Researcher: The target is the toxin component of an Actinomycetaceae toxin-antitoxin system: MRFEFTDSADKHGIPHADAEYAVMHHVDYEILHPRRPGEQSFMFVGLPHALARRYLEVGVAVDGRGRRIVFHAMEVTDLYRHLLPPTDQ

The starting nanobody, numbered sequentially along its chain, is: EVQLVESGGGVVQPGGSLRLSCAASGFPVSDYSVYWYRQAAGIERELIAAIIGERFILYVDSVKGRFTISRDNSENTMYLQMNSLRAEDTGLYYCARSVPRLGSNGRISPRGGSWGQGTLVTVSS

Predicted structure:
Amino acid sequence: MRFEFTDSADKHGIPHADAEYAVMHHVDYEILHPRRPGEQSFMFVGLPHALARRYLEVGVAVDGRGRRIVFHAMEVTDLYRHLLPPTDQ
Amino acid sequence: EVQLVESGGGVVQPGGSLRLSCAASGFPVSDYSVYWYRQAAGIERELIAAIIGERFILYVDSVKGRFTISRDNSENTMYLQMNSLRAEDTGLYYCARSVPRLGSNGRISPRGGSWGQGTLVTVSS
């Protein structure tokens, strides 16, 4: 699966592979207001790899052509902690 | 009552094709994210494909380019078209939907928090 990354997605130093893994193995997501008309935007939460213990939050926009744009990636914050499994909140 | 019933599994040779169906009742398939999982013997159930929202389609690398997830809202059914099948694709295949939630806990769950029987795919020469 191909993801494109914005400069803002790189701001917190999350490797692209880790962000992609977190999306591909997400435990939950929230729908966000579209960044642009005609896009759908999501905040996914998931682990960066199978043995990880810290969740990421990863913002993804999908445009009308189906391009997948990661615009945000960092360790999960309090704003999205409610999306984690209850035992990991 | 929410129900998801998998069908379409069978025995095929490597390189063959199968189309799995997931008939939904008790909810409109168009309103939920929908998922296919598989479980090989001795392995935890793994996500292989999803439709999230209207058009975000997800495939794990091992099936990308070979499998296609889709849904038909008029039949309230989702599908998994499996092409170029390999021995490692052998397993039980399950469908699931996102869980509607109060307070944003949208865990992916089969009906009632329990998995159905699934539909068996066997790829052998």
């Amino acid at each position: 699966m191909r993801f494109e990354f914005t400069d803002s997605a790189d701001k917190h130093g999350i490797p692209h592979a880790d962000a992609e893994y977190a999306v591909m193995h997400h435990v939950d997501y929230e729908i966000l207001h579209p960044r642009r008309p005609g896009e759908q935007s999501f905040m996914f939460v998931g682990l960066p790899h199978a043995l990880a213990r810290r969740y990421l939050e990863v913002g993804v926009a999908v445009d009308g052509r189906g391009r997948r744009i990661v615009f945000h990636a960092m360790e999960v914050t309090d704003l999205y902690r409610h999306l984690l499994p209850p035992t990991d909140q | 009552e929410v129900q998801l019933v998998e069908s379409g599994g069978g025995v095929v040779q490597p390189g063959g094709s199968l189309r799995l169906s997931c008939a939904a009742s008790g909810f409109p398939v168009s309103d939920y994210s929908v998922y296919w999982y598989r479980q090989a013997a001795g392995i935890e159930r793994e996500l292989i494909a999803a439709i999230i929202g209207e058009r975000f389609i997800l495939y794990v690398d091992s099936v990308k380019g070979r499998f296609t997830i889709s849904r038909d809202n008029s039949e309230n059914t989702m599908y998994l078209q499996m092409n170029s099948l390999r021995a490692e694709d052998t397993g039980l295949y399950y469908c699931a939907r996102s869980v509607p939630r109060l307070g944003s806990n949208g865990r992916i769950s089969p009906r009632g928090g329990s998995w159905g029987q699934g539909t068996l795919v066997t790829v052998s020469s």

Modeller: Every structure and outcome here reflects a computed view of the interface, not a laboratory measurement.

Researcher: Any binding penalty from G103H+P110H, both in CDR3?

Modeller: None; it's a large predicted bonus, and this becomes the current lead. His103 rests against target His82, which glycine only grazes. Unlike Pro110, which has no lasting contact, His110 meets target Tyr29 and Ile31 and hydrogen-bonds through its backbone to Asp28 and Tyr29. Replacing proline frees a backbone NH, plausibly helping that pairing. The pose also shifts, moving binder Arg107 from target Pro85 and Pro86 to Glu30 and Leu79. Neither swap can take sole credit.

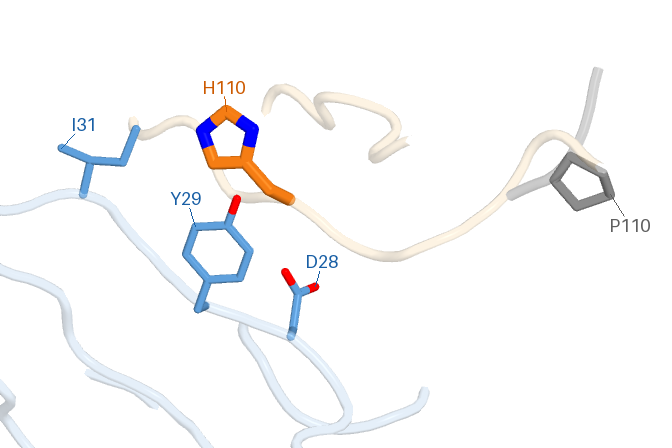
P110H beside target Asp28, Tyr29 and Ile31, with the old binder overlaid on the new pose, the old side chain gray, the new orange and target residues blue. Only one of the repeated predictions is pictured each time, with dashes for its possible hydrogen bonds; the text counts only contacts that most of the models share.

Researcher: What's the verdict on R55A+F56L, in CDR2?

Modeller: Neutral. Predicted binding is about unchanged, so the lead stays. Ala55 loses arginine's hydrogen bond to the backbone of target Gly38. Leu56 keeps phenylalanine's contacts with target Phe42, Phe44, Val62 and Arg68, but gives up Phe3, Val23 and Val60.

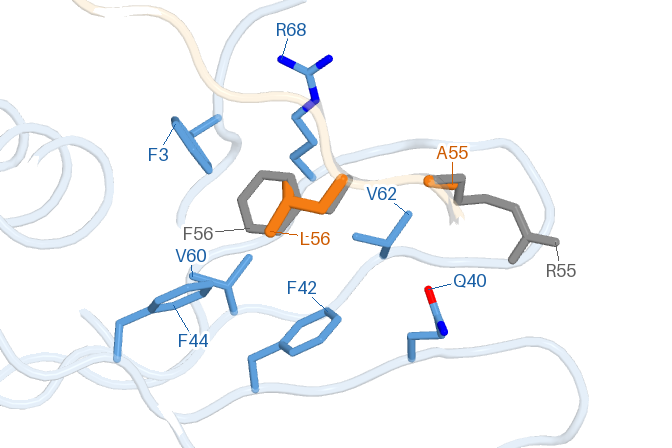
R55A+F56L with target residues including Gln40, Phe42, Phe44 and Val62.

Researcher: What does F56L alone do to binding?

Modeller: It strengthens predicted binding and joins the lead. Leucine again covers less of the largely hydrophobic strand surface, while binder Arg55 gains a hydrogen bond to the backbone of target Val62. The smaller side chain may let the loop settle better. Since adding R55A cancels the gain, Arg55 appears useful.

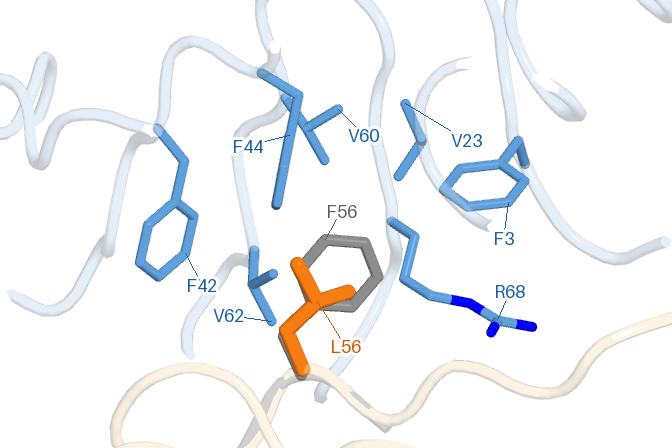
F56L with target residues including Phe42, Phe44, Val62 and Arg68.

Researcher: Identify the impact of E54T+L58V+R107F on binding strength.

Modeller: Predicted strength decreases sharply, so the lead stands. In CDR2, Thr54 still hydrogen-bonds to target Gln40, and Val58 touches target Met24 instead of Val23. In CDR3, Phe107 loses arginine's salt bridge to target Glu30 and its hydrogen bond to the Leu79 backbone. That looks costly, though the swaps aren't separated.

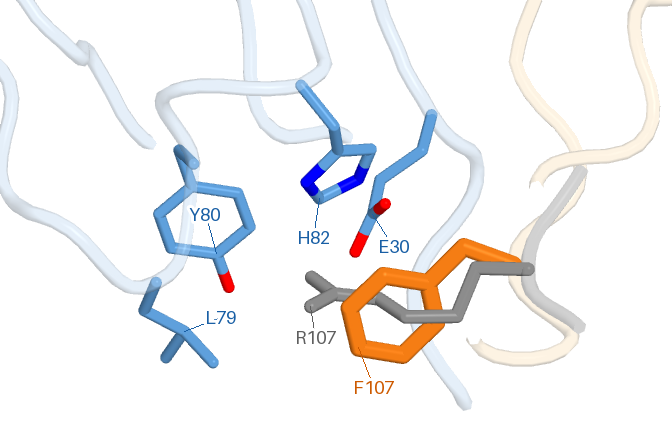
R107F beside target Glu30, Leu79, Tyr80 and His82.

Researcher: Any binding penalty from P28N+S104P?

Modeller: None predicted, and no bonus either, so neither is kept. These CDR1 and CDR3 positions make no persistent target contact before or after, which may explain their tolerance.

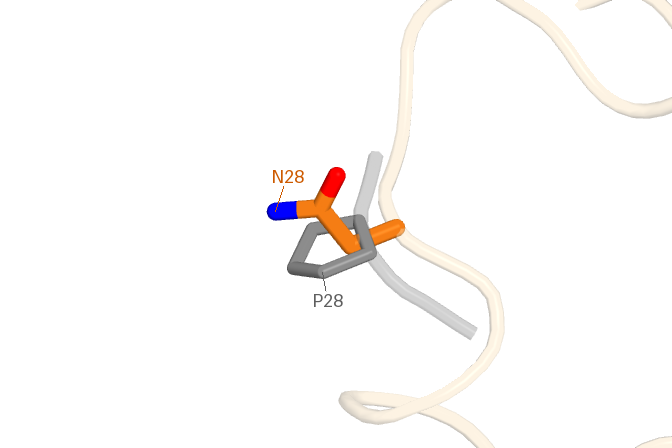
P28N, with no target residue near enough to draw.

Researcher: What's the verdict on I52N+N105S?

Modeller: Unfavourable, with much weaker predicted binding, and both are dropped. The design has no reliable placement, so its contacts can't be read. In the lead, CDR2's Ile52 nestles against target Tyr29, Phe42 and Phe44, while CDR3's Asn105 only brushes His82. Polar asparagine probably suits that aromatic patch poorly, though it isn't tested alone.

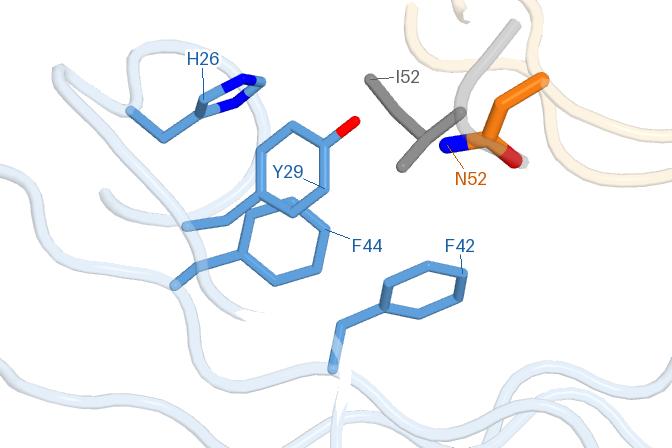
I52N overlaid on the earlier pose, beside target His26, Tyr29, Phe42 and Phe44.

Researcher: What does R107F+I108V, in CDR3, do to binding?

Modeller: It weakens modelled binding, and the lead stays. Phe107 lies against target Glu30 but cannot supply arginine's salt bridge or its hydrogen bond to Leu79. Binder residue 108 only skims Glu30 either way, making the lost arginine the likelier cause.

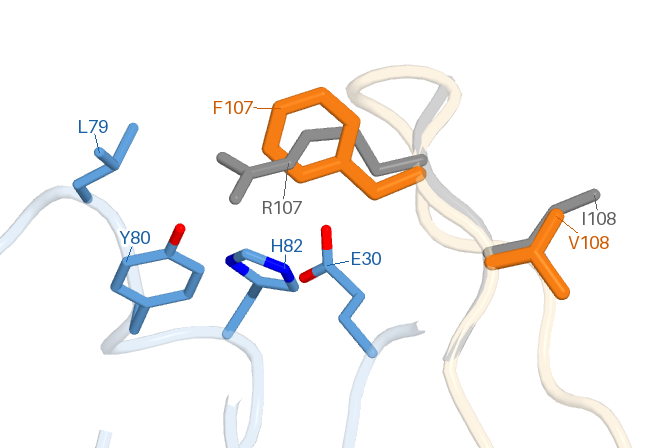
R107F+I108V beside target Glu30, Leu79, Tyr80 and His82.

Researcher: Identify the impact of E54K+L58M+G112P.

Modeller: Predicted binding strength increases, and all three enter the lead. Long, flexible Met58 reaches target Met1 and Met24 as well as leucine's partner, the helical Val23. In CDR3, Pro112 meets target His26, where glycine has no stable contact, and binder Tyr35 gains packing there too. Lys54 largely lets go of target Gln40. The added packing plausibly helps, but the credit can't be divided.

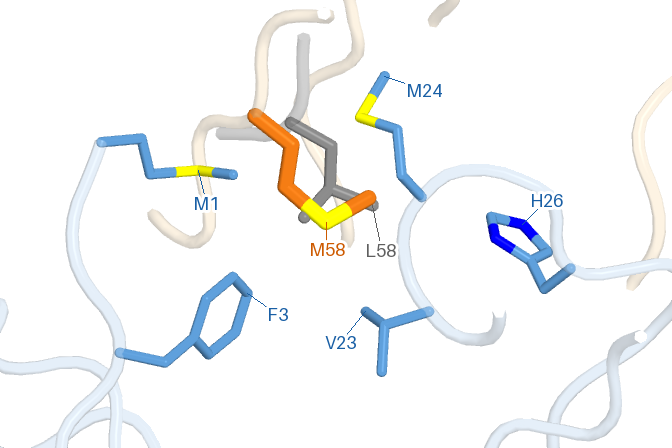
L58M among target Met1, Phe3, Val23, Met24 and His26.

Researcher: Any binding penalty from K54D?

Modeller: None, nor any predicted bonus, so Lys54 stays. Asp54 hydrogen-bonds to target Gln40, which lysine hardly reaches, while binder Arg111 loses its salt bridge to target Asp28. These changes may offset each other, or both may matter little.

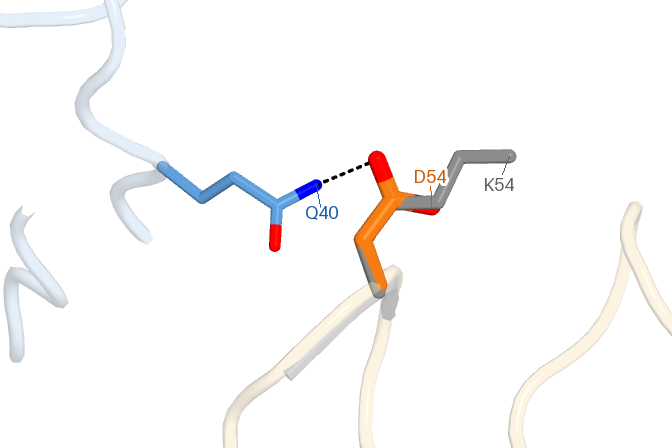
K54D beside target Gln40.

Researcher: What's the verdict on Y35N+Y59F+I108P?

Modeller: Unfavourable: expected binding is far weaker, and none is kept. No trustworthy pose emerges. In the lead, CDR1's Tyr35 both hydrogen-bonds to and presses against target His26, while CDR2's Tyr59 and CDR3's Ile108 scarcely touch the target. Losing the Tyr35 ring could be responsible, as could proline distorting CDR3.

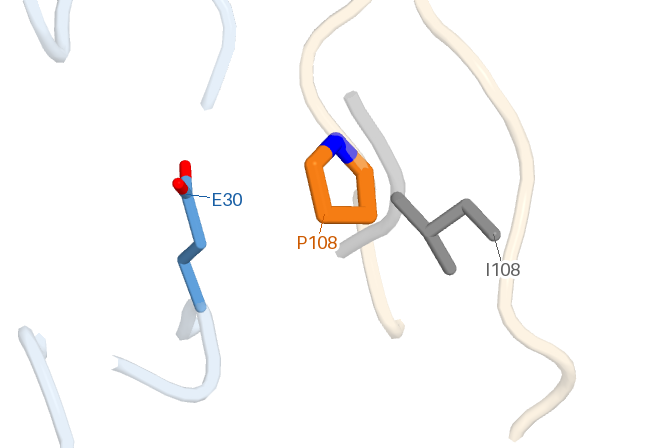
I108P beside target Glu30.

Researcher: What does R107K+H110P do to binding?

Modeller: It greatly weakens predicted binding, so the lead holds. Lys107 keeps the salt bridge to target Glu30 but not the hydrogen bond to Leu79. Pro110 still touches target Tyr29 but loses Ile31 and the backbone bonds to Asp28 and Tyr29. Binder Tyr35 also parts from target His26. Disrupted pairing with the target strand is a plausible cause, though lysine may contribute.

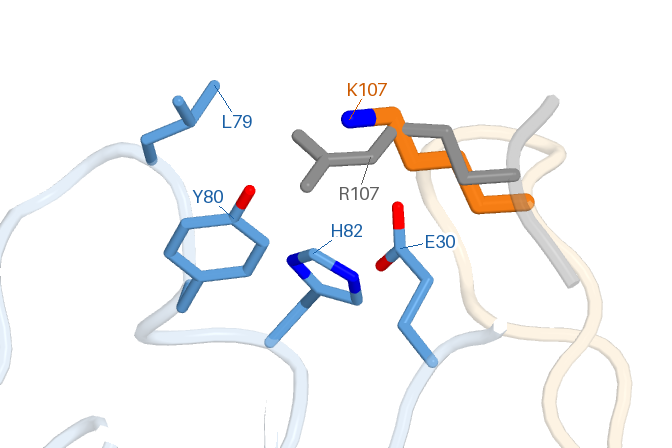
R107K beside target Glu30, Leu79, Tyr80 and His82.

Researcher: Identify the impact of N105G+I108V+H110F, all in CDR3.

Modeller: Computed binding strength is essentially unaffected, and the lead is unchanged. Phe110 reproduces histidine's backbone bonds and its packing against target Tyr29 and Ile31, suggesting that either ring serves. Binder positions 105 and 108 contribute little contact before or after.

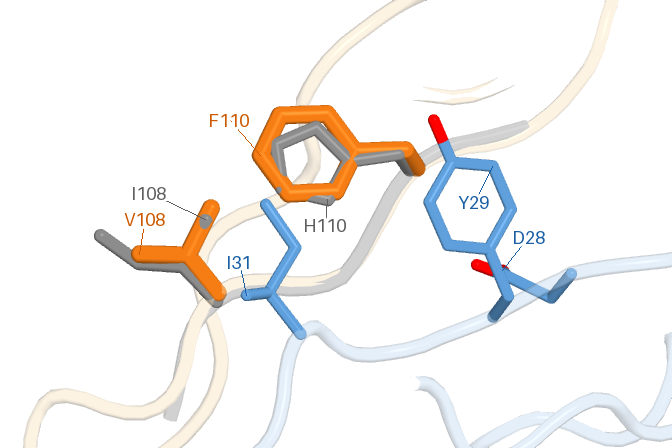
I108V+H110F with target Asp28, Tyr29 and Ile31.

Researcher: Any binding penalty from M58I+H103E+P112T?

Modeller: Yes, a predicted penalty, so these are set aside. Branched Ile58 keeps target Met24 but trades Met1 and Val23 for Phe44. Thr112 loses proline's contact with target His26, while Glu103 stays against His82. Any of the three could contribute.

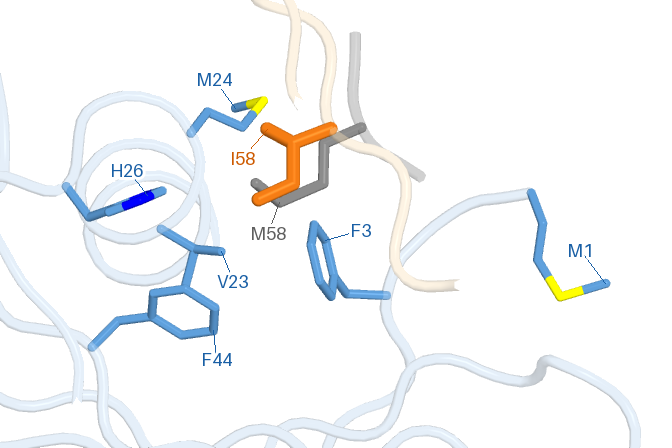
M58I with target residues including Met1, Val23, Met24 and Phe44.

Researcher: What's the verdict on H103E alone?

Modeller: Unfavourable, with weaker predicted binding, so His103 stays. Both side chains touch target His82, so that contact doesn't explain it. Elsewhere some contacts form, while binder Leu47 leaves target Met24 and binder Ser109 loses its hydrogen bond to target Asp28. Added negative charge may suit a loop facing Asp28 and Glu30 poorly.

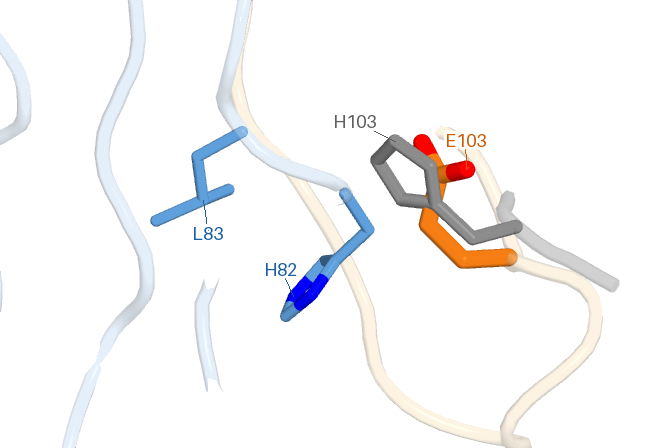
H103E beside target His82 and Leu83.

Researcher: What does R55L+I108H+R111L do to binding?

Modeller: It weakens expected binding, and the lead remains. Leu55 keeps contact with target Gln40 and Val62 but loses arginine's hydrogen bonds to the Gly38 and Asp63 backbones. CDR3's Leu111 touches target Asp28 without the salt bridge, and His108 stays peripheral. Packing apparently doesn't replace the polar contacts, though each swap's share is unknown.

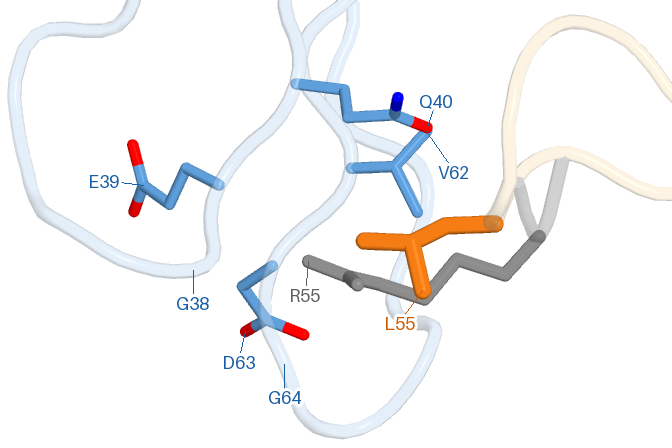
R55L with target residues including Gly38, Gln40, Val62 and Asp63.

Researcher: Identify the impact of S33M+H103F+R111E.

Modeller: Predicted binding strength falls steeply, and none carries forward. The pose is too uncertain to interpret. In the lead, CDR1's Ser33 hydrogen-bonds to target Tyr29, His103 meets target His82, and Arg111 pairs with target Asp28. Methionine may crowd Tyr29 and glutamate may repel Asp28, while phenylalanine's effect is unclear.

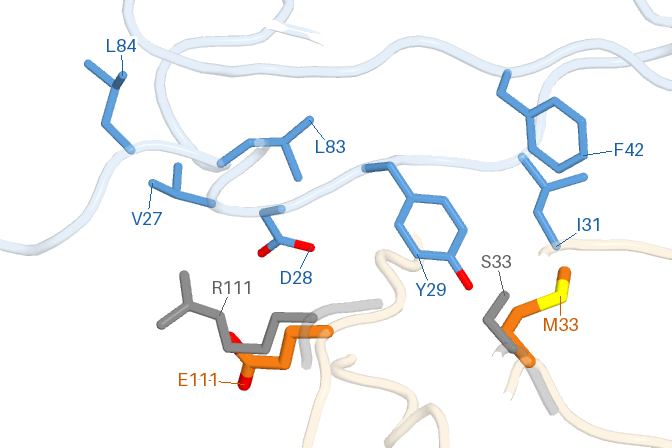
S33M+R111E with target residues including Asp28, Tyr29 and Leu84.

Researcher: Any binding penalty from Y35V+R107M?

Modeller: Yes, a large predicted one, so the lead stays. Val35 no longer holds target His26, probably because it is too short. Met107 lies against target Glu30 and His82 but lacks arginine's salt bridge and hydrogen bond. Both losses may matter.

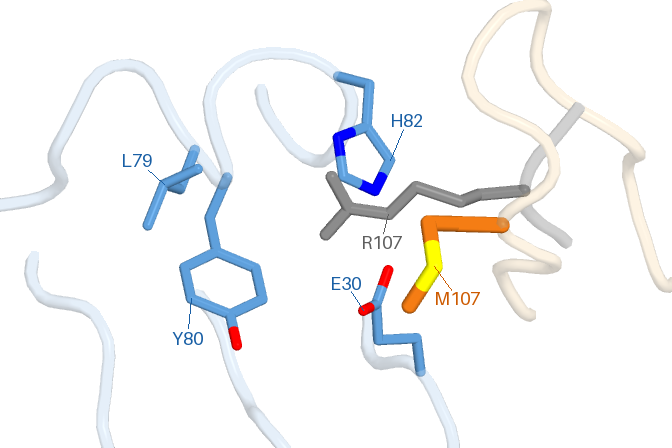
R107M beside target Glu30, Leu79, Tyr80 and His82.

Researcher: What's the verdict on Y35T+Y59H+R111L?

Modeller: Unfavourable, with far weaker modelled binding, and none is kept. Thr35 loses target His26, Leu111 loses the salt bridge to target Asp28, and His59, like tyrosine, only grazes target Met1 and Met24. Every design replacing Tyr35 fares much worse, although each includes other swaps.

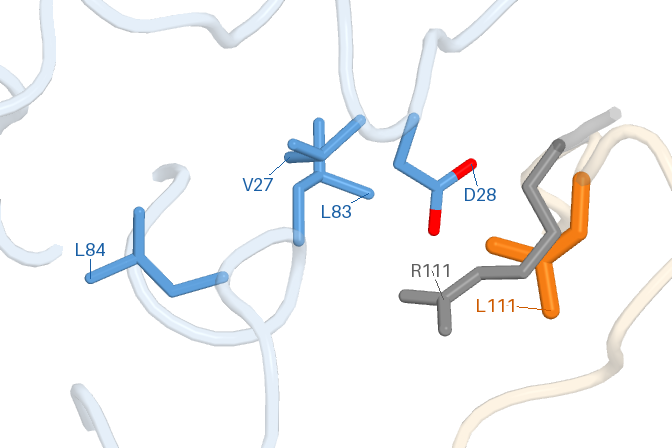
R111L beside target Val27, Asp28, Leu83 and Leu84.

Researcher: Which design comes out best overall?

Modeller: The one carrying E54K+F56L+L58M+G103H+P110H+G112P, with a confidently modelled interface and far better predicted binding than the start: EVQLVESGGGVVQPGGSLRLSCAASGFPVSDYSVYWYRQAAGIERELIAAIIGKRLIMYVDSVKGRFTISRDNSENTMYLQMNSLRAEDTGLYYCARSVPRLHSNGRISHRPGSWGQGTLVTVSS

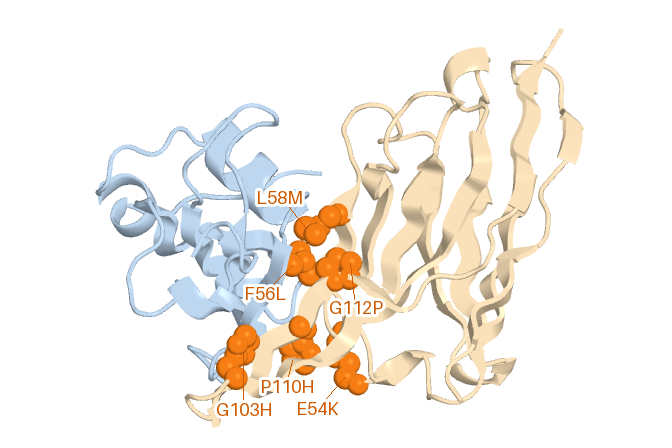
The whole final complex, with the target pale blue, the binder pale orange and side chains that differ from the start as orange spheres.

Researcher: What does this target want from a binder?

Modeller: In CDR2, the predictions favour hydrophobic side chains: Ile52 and Leu56 against target Phe42 and Phe44, and Met58 against target Met1, Val23 and Met24. Beside them, binder Arg55 supplies hydrogen bonds to the target backbone. In CDR1, they favour small, polar Ser33 at target Tyr29 and aromatic, hydrogen-bonding Tyr35 at target His26.

In CDR3, they favour histidine or phenylalanine at 110, with its backbone free to pair with the target strand, plus His103 at target His82 and Pro112 at target His26. Binder Arg101 and Arg111 complement target Asp28, and binder Arg107 links target Glu30 and Leu79.

They argue against glutamate at binder position 103 and alanine at 55. On the less direct evidence of combined swaps, they also disfavour proline at 110, a polar residue at 52, smaller residues at 35, and replacing Arg107 or Arg111. Binder positions 28, 54 and 104 look more forgiving.